The target is YjcQ protein from Peptococcaceae.

Target sequence: MRRLDSKQRVLLALYTEYQKDIPEFTRLDHEVLGLSRDVFHCAMKKLLDEEFIENAHLIWGEDRSIPLGVVLDVVKLTPSGIRYIEELFALNRTLPGRDKVGAILTAAEAWDGEPLLTWIQGIFREL

Starting binder sequence: MPPTAAEIARAKASIARQLLGNGAFESEEAVYRSLEDDPELVRQVVEGMRRRERRRRRRRRRR

Computed backbone of the complex, before any changes:
Amino acid sequence: MRRLDSKQRVLLALYTEYQKDIPEFTRLDHEVLGLSRDVFHCAMKKLLDEEFIENAHLIWGEDRSIPLGVVLDVVKLTPSGIRYIEELFALNRTLPGRDKVGAILTAAEAWDGEPLLTWIQGIFREL
Amino acid sequence: MPPTAAEIARAKASIARQLLGNGAFESEEAVYRSLEDDPELVRQVVEGMRRRERRRRRRRRRR
């Protein structure tokens, strides 16, 4: 499997949290994923622009072309964002959420030492 | 139903936690000043918190 870019990593993190009965998306930040603030915020901008998510609130500075922050309390994945991840991992759409996350975790086992892997493992243990 | 003062405070604290440490805001008070211009964001966060709390209460009653 190809290495995921930062946008894909952020979307996958949101997708796996989404599988919980009561998602808490504010748990996600740049430190959790081992990304710089700017990379994380740019990834969020891209996900919004491509309509993979909605309701992530970007905070902008005066002349900066990169968001300064993001507020995630009410973020949602769109059907296209969900489909993107499920197609990327060739997931059976009828699987329960735990089995979808388990399949992703199996594919991610080659990501030794990856903060994203730690995130996914933690969610799988809760499902 | 309008937000209570306590709900507004919790929403602002959640937003501040997410925004501090990025270098754009020097203090929690700077974030609060910025939020004065975006009352809709605060209301949206309050509603999200209420929704999650209602779901948590339903889970606790179920076995």

All structures and binding effects described here are inferred by computation, not observed in experiments.

## Design 1: Q18→M + G21→I

With Q18→M + G21→I in the binder's first helix, predicted affinity decreases sharply. Q18 packs against target T26 and V71 and hydrogen-bonds to target D73 and the L72 backbone. Methionine keeps the packing but makes neither bond. I21 adds a contact with target D29, placing a hydrocarbon beside a charge. The lost bonds are a plausible cause, though the edits are not separated.

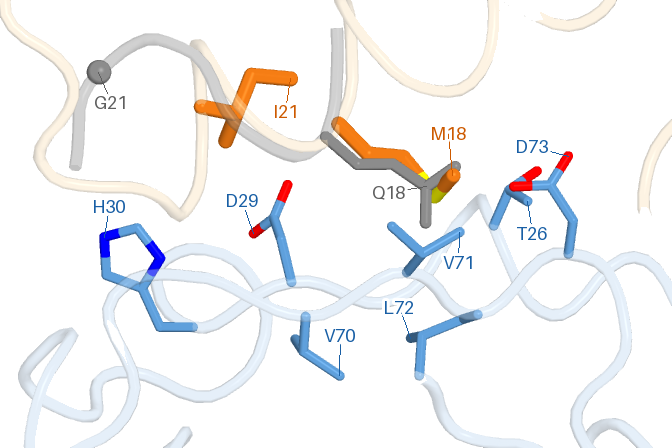
Q18→M + G21→I near target T26, D29 and D73, with old side chains in gray, new ones in orange and target residues in blue. Throughout, dashed lines are the polar contacts of just the one model drawn; the text counts only contacts that most of the models share.

## Design 2: G21→A

G21→A leaves predicted affinity essentially unchanged. Glycine only grazes target R37, and alanine only grazes R37 and H30. A methyl group appears to fit here without reaching anything useful. The starting sequence remains the baseline.

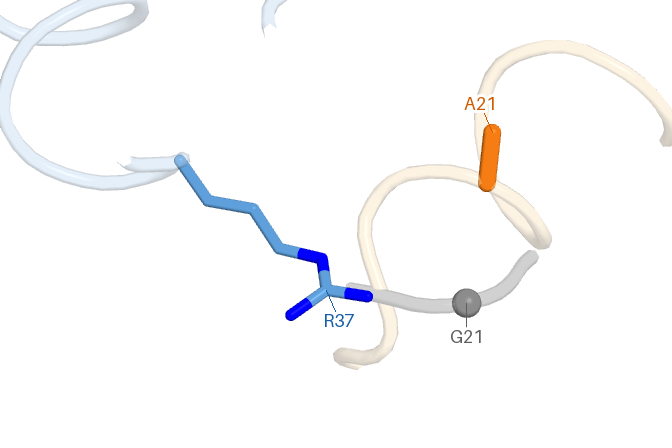
G21→A beside target R37.

## Design 3: S14→P

Predicted affinity decreases steeply with S14→P. The serine, in helix 1, hydrogen-bonds to target D73, whereas the proline variant cannot be placed reliably on the target. Proline lacks both the hydroxyl and the backbone NH that a helix needs, so it may remove a bond and distort the helix at once.

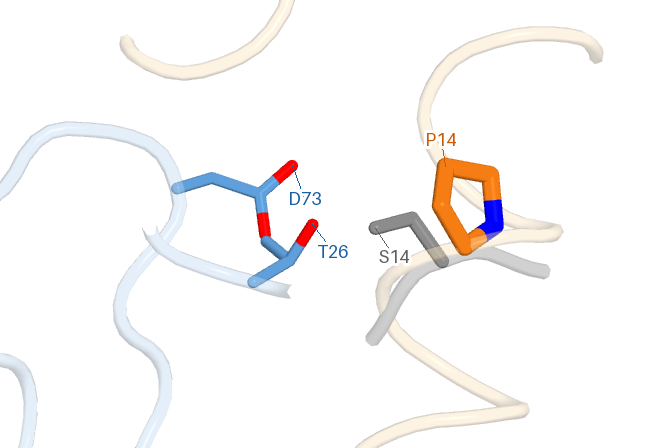
S14→P near target T26 and D73.

## Design 4: L19→V + F25→V + R56→F

For L19→V + F25→V + R56→F, predicted affinity decreases. Binder L19 covers target I59, G69 and V71; the shorter valine retains only I59, while its backbone bonds to target R37. V25, in the following loop, loses the contact that F25 makes with target I59. In helix 3, F56 still touches target I22 but gives up the salt bridge to E24. Any of these losses could contribute.

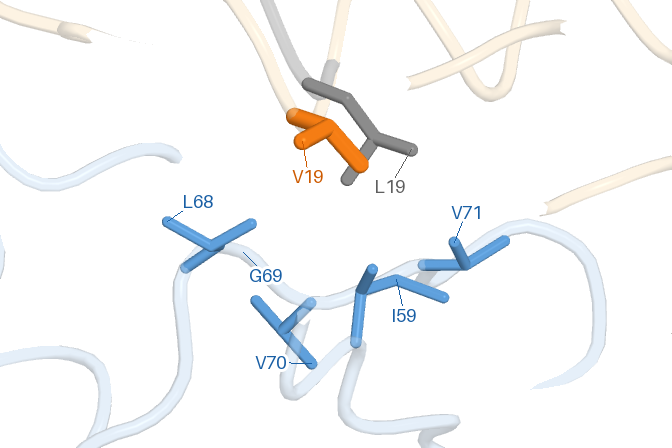
L19→V facing target I59, G69 and V71.

## Design 5: G21→R

G21→R increases predicted affinity. Where glycine offers almost nothing, arginine lies against target D29, forms a salt bridge with it and hydrogen-bonds to the target T26 backbone. Its length and positive charge seem to supply what alanine lacks. Elsewhere, binder Q44 replaces D38 as the hydrogen-bond partner of target H57. This design becomes the baseline.

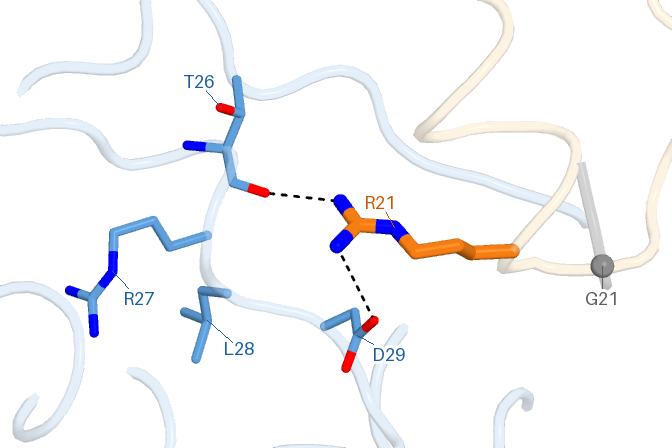
G21→R near target T26 and D29, with the old binder superimposed on the new pose.

## Design 6: R60→L

After R60→L, predicted affinity is about the same. Neither side chain makes a lasting contact with the target from this late position in helix 3, which probably explains the tolerance. The edit is not kept.

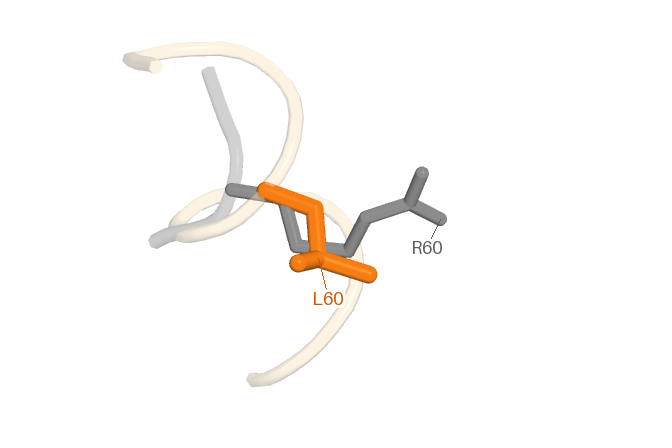
R60→L, with no target residue near enough to draw.

## Design 7: Q18→R + L19→M

Q18→R + L19→M brings a large decrease in predicted affinity. R18 forms a salt bridge with target D73 but loses glutamine's packing and its bond to the target L72 backbone. M19 reaches target I59 and G69 but misses V71. Binder S14 and I15 also let go of target D73 and V71, respectively. One new charge pair apparently cannot compensate for loosening this much of helix 1.

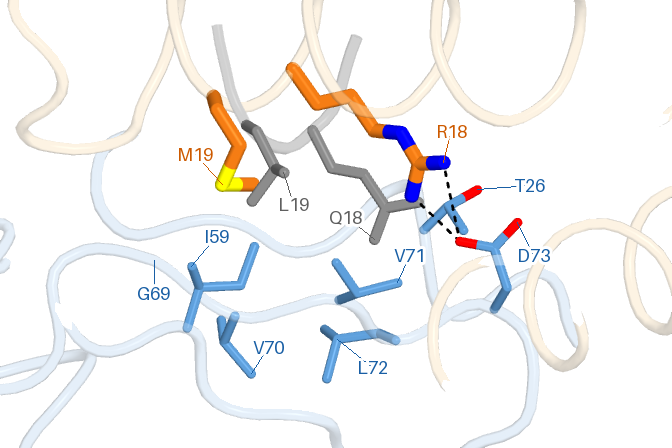
Q18→R + L19→M near target I59, V71 and D73.

## Design 8: L41→W + R56→H

Predicted affinity decreases greatly with L41→W + R56→H, both in helix 3. Tryptophan touches the same target residues as leucine, H57 and V71, so the contacts reveal no penalty for its bulk. H56 stays against target I22, but this shorter, mostly neutral side chain loses the salt bridge to E24. That is the visible loss, although W41 may share responsibility.

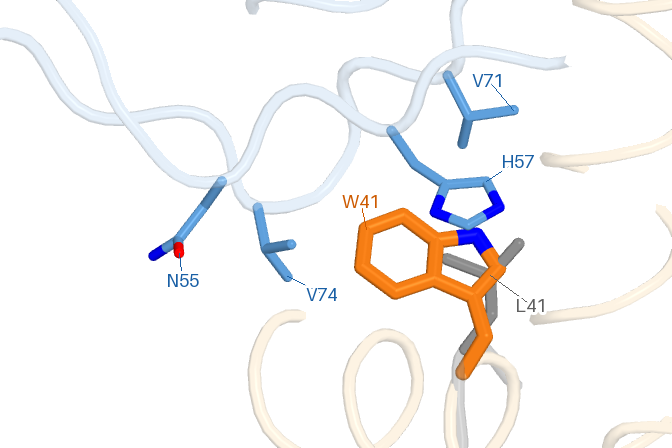
L41→W against target H57 and V71.

## Design 9: L19→F + R21→E + R62→F

With L19→F + R21→E + R62→F, predicted affinity decreases sharply, and no dependable binding arrangement emerges. Glutamate would put a negative charge where R21 pairs with target D29, and phenylalanine may crowd the surface that L19 fits. Binder R62, in the tail, has no stable contact to lose. Both repulsion and crowding remain conjectures.

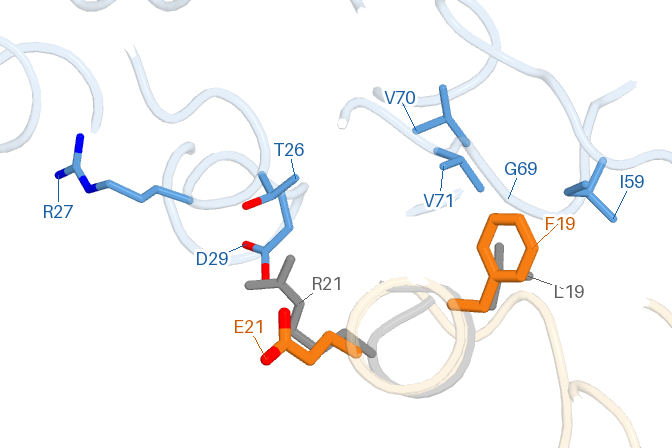
L19→F + R21→E near target D29, I59 and V71, with the variant superimposed on the earlier pose.

## Design 10: R59→A + R62→F

R59→A + R62→F has little effect on predicted affinity. Alanine removes the packing and salt bridge between binder R59 and target D21, while position 62 stays free of the target. This peripheral charge pair appears dispensable, perhaps because water competes for it. The baseline is retained.

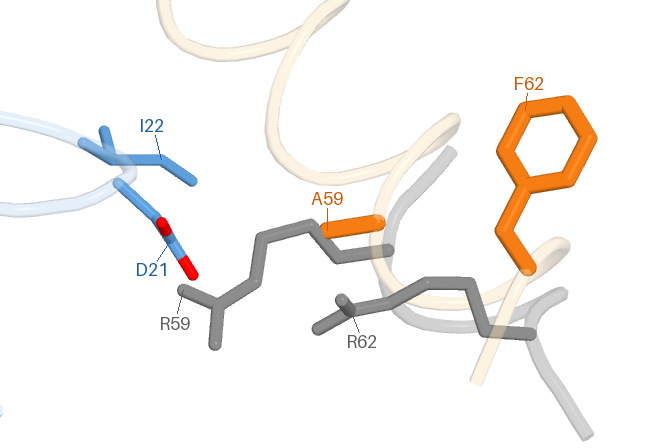
R59→A + R62→F, shown with target D21 and I22.

## Design 11: Q18→N + R52→L

A large decrease in predicted affinity follows Q18→N + R52→L. Asparagine, one carbon shorter than glutamine, touches target T26 but no longer bonds to L72 or D73. In helix 3, L52 preserves the packing on target I22 while losing arginine's salt bridge to E24 and its bond to the D73 backbone. Both helices thus shed polar links, and the cost cannot be divided between them.

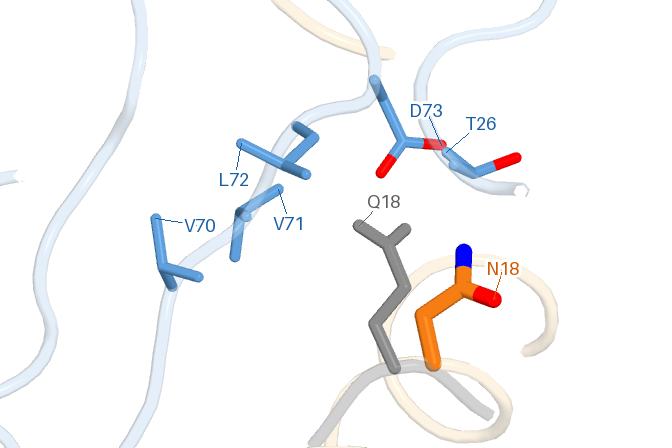
Q18→N near target T26, L72 and D73.

## Design 12: L19→V

L19→V on its own decreases predicted affinity sharply. As in design 4, valine keeps target I59 but falls short of G69 and V71. This time the edit is isolated, suggesting that leucine's reach across these nonpolar strand residues matters. Valine's weaker preference for helices may add to the cost.

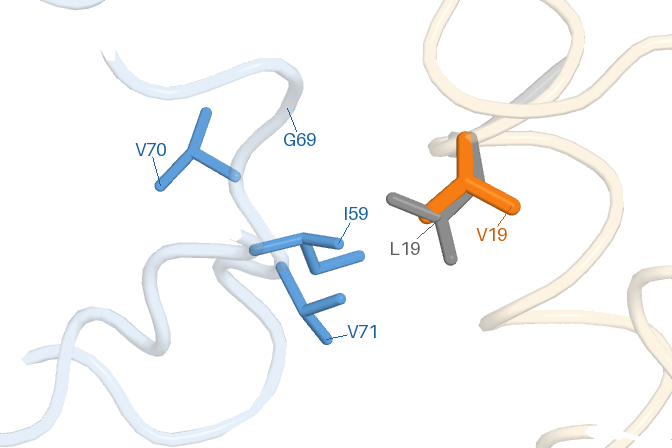
L19→V opposite target I59, G69 and V71.

## Design 13: Q44→T + R62→L

Predicted affinity increases with Q44→T + R62→L. In helix 3, position 44 trades a hydrogen bond to target H57 for packing on V74, a nonpolar partner suited to threonine's methyl group. Position 62 still makes no steady contact. Binder N22 gains hydrogen bonds to target H41, and the R21 backbone bonds to target R37, although both residues lose some packing. The gain may therefore be partly indirect, and neither edit can take sole credit. Both enter the baseline.

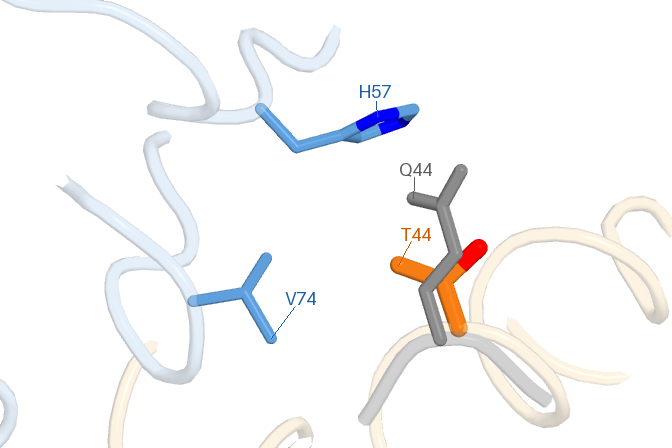
Q44→T near target H57 and V74.

## Design 14: M49→I

M49→I makes no appreciable difference to predicted affinity. Methionine in helix 3 only brushes target D73, and isoleucine has no persistent contact, so little seems to be at stake. The baseline keeps M49.

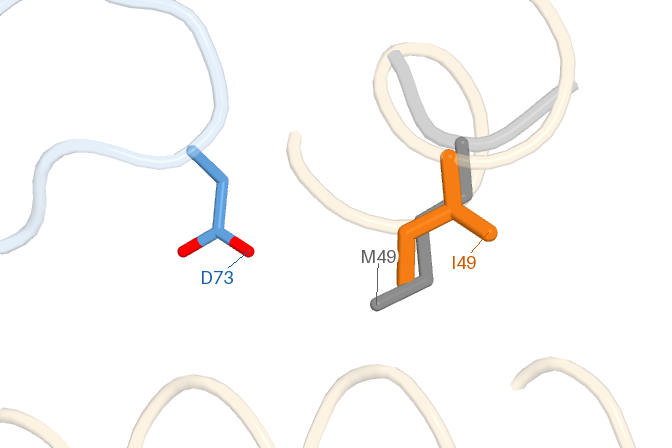
M49→I near target D73.

## Design 15: F25→L + V45→M

With F25→L + V45→M, predicted affinity decreases heavily. In the baseline, binder F25 rests on target I59 and L68, and V45 on target D73. The variant has no trustworthy docked structure, so its contacts cannot explain the result. Losing the aromatic ring or pushing a longer side chain toward target D73 could each be disruptive.

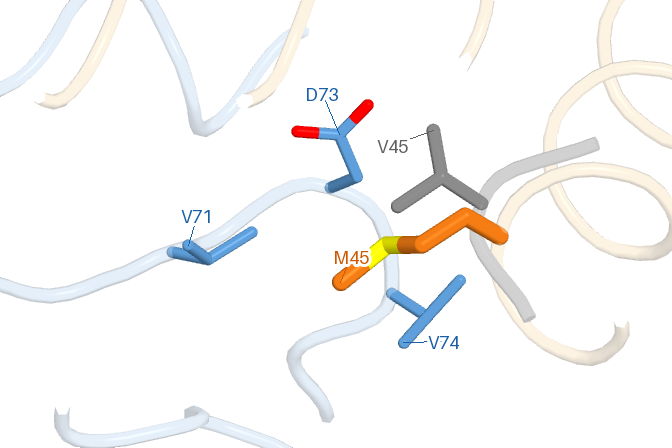
V45→M near target V71, D73 and V74.

## Design 16: N22→Q + F25→Y + V46→A

N22→Q + F25→Y + V46→A increases predicted affinity. At the end of helix 1, Q22 preserves the amide's hydrogen bonds to target H41 and the V70 backbone, though its own backbone now bonds only to target R37. Y25 keeps a ring on target I59 but leaves L68, against which binder A24 now packs. Position 46 is away from the interface before and after. These small rearrangements do not clearly account for the gain. All three edits pass into the baseline.

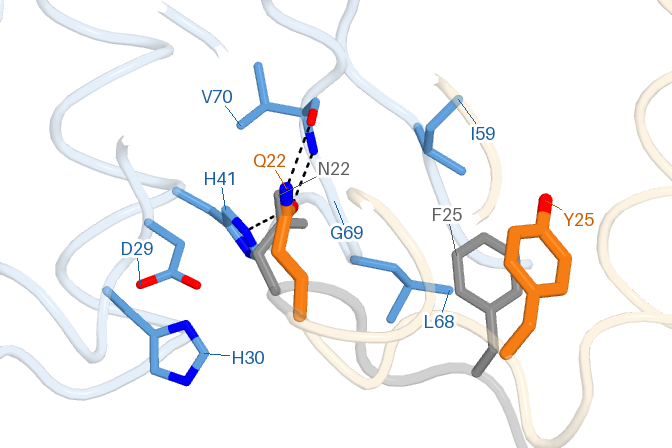
N22→Q + F25→Y near target H41, I59, L68 and V70.

## Design 17: Q18→S + Y25→E + R56→K

Predicted affinity decreases sharply for Q18→S + Y25→E + R56→K, and the binder shifts on the target. S18 abandons target T26, L72 and D73 for I59 and the W60 backbone. E25 loses the ring's contact with target I59, and K56, despite its charge, holds neither I22 nor E24. Binder L19 also slips off target G69 and V71. Weakening several anchors together probably permits the shift.

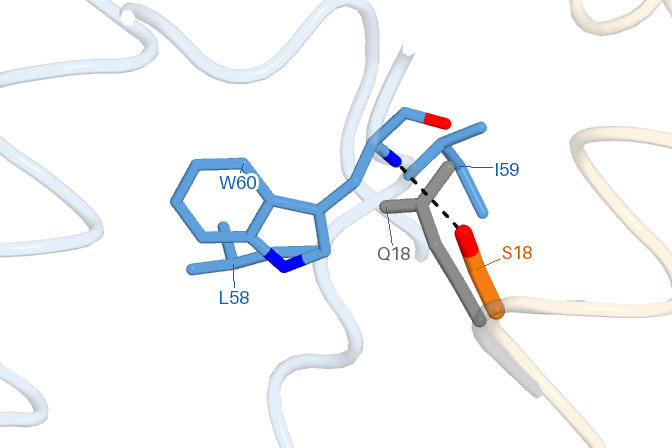
Q18→S near target I59 and W60, with the old binder superimposed on the new pose.

## Design 18: Q18→N

Q18→N alone decreases predicted affinity. Glutamine packs on target T26 and bonds to D73 and the L72 backbone, while asparagine makes only glancing contact with T26 and D73. Since the amide group is the same, the likely problem is reach.

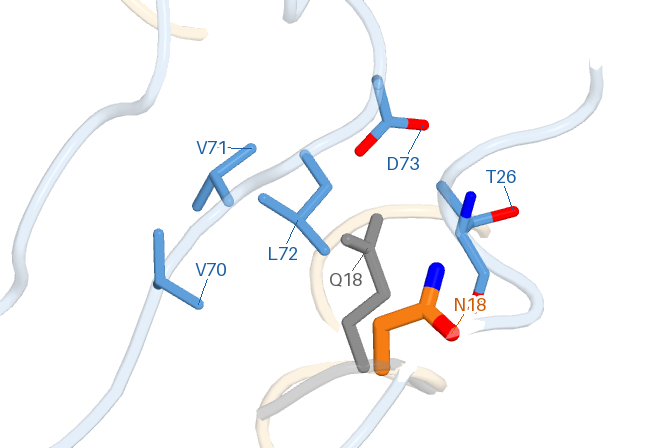
Q18→N facing target T26, L72 and D73.

## What the target asks of a binder

Design 16 is the best overall, with predicted affinity far above that of the start. It carries G21→R + N22→Q + F25→Y + Q44→T + V46→A + R62→L.

Final binder sequence: MPPTAAEIARAKASIARQLLRQGAYESEEAVYRSLEDDPELVRTVAEGMRRRERRRRRRRRLR

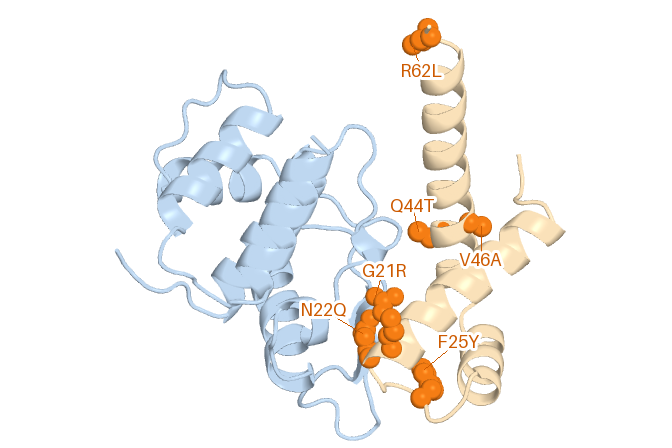
The final complex, with the target in pale blue, the binder in pale orange and side chains that differ from the start as orange spheres.

The predictions favor a first helix that combines nonpolar packing with well-placed polar groups. Single edits give the clearest support to glutamine at binder position 18, reaching target L72 and D73; leucine at 19, spanning target I59, G69 and V71; and arginine at 21, pairing with target D29. Around them, binder S14 bonds to target D73 and I15 packs on V71.

Combined edits point less firmly to an amide at binder position 22 for target H41 and V70, an aromatic ring at 25 for target I59, and arginines at 52 and 56 for target I22 and E24. Binder L41 and V45, resting on target H57 and D73, are best left as they are, while positions 49, 59, 60 and 62 appear tolerant.

The predictions disfavor proline at binder position 14 and shorter side chains at 18 or 19. They also suggest avoiding a negative charge opposite target D29 and giving up the salt bridges to target E24.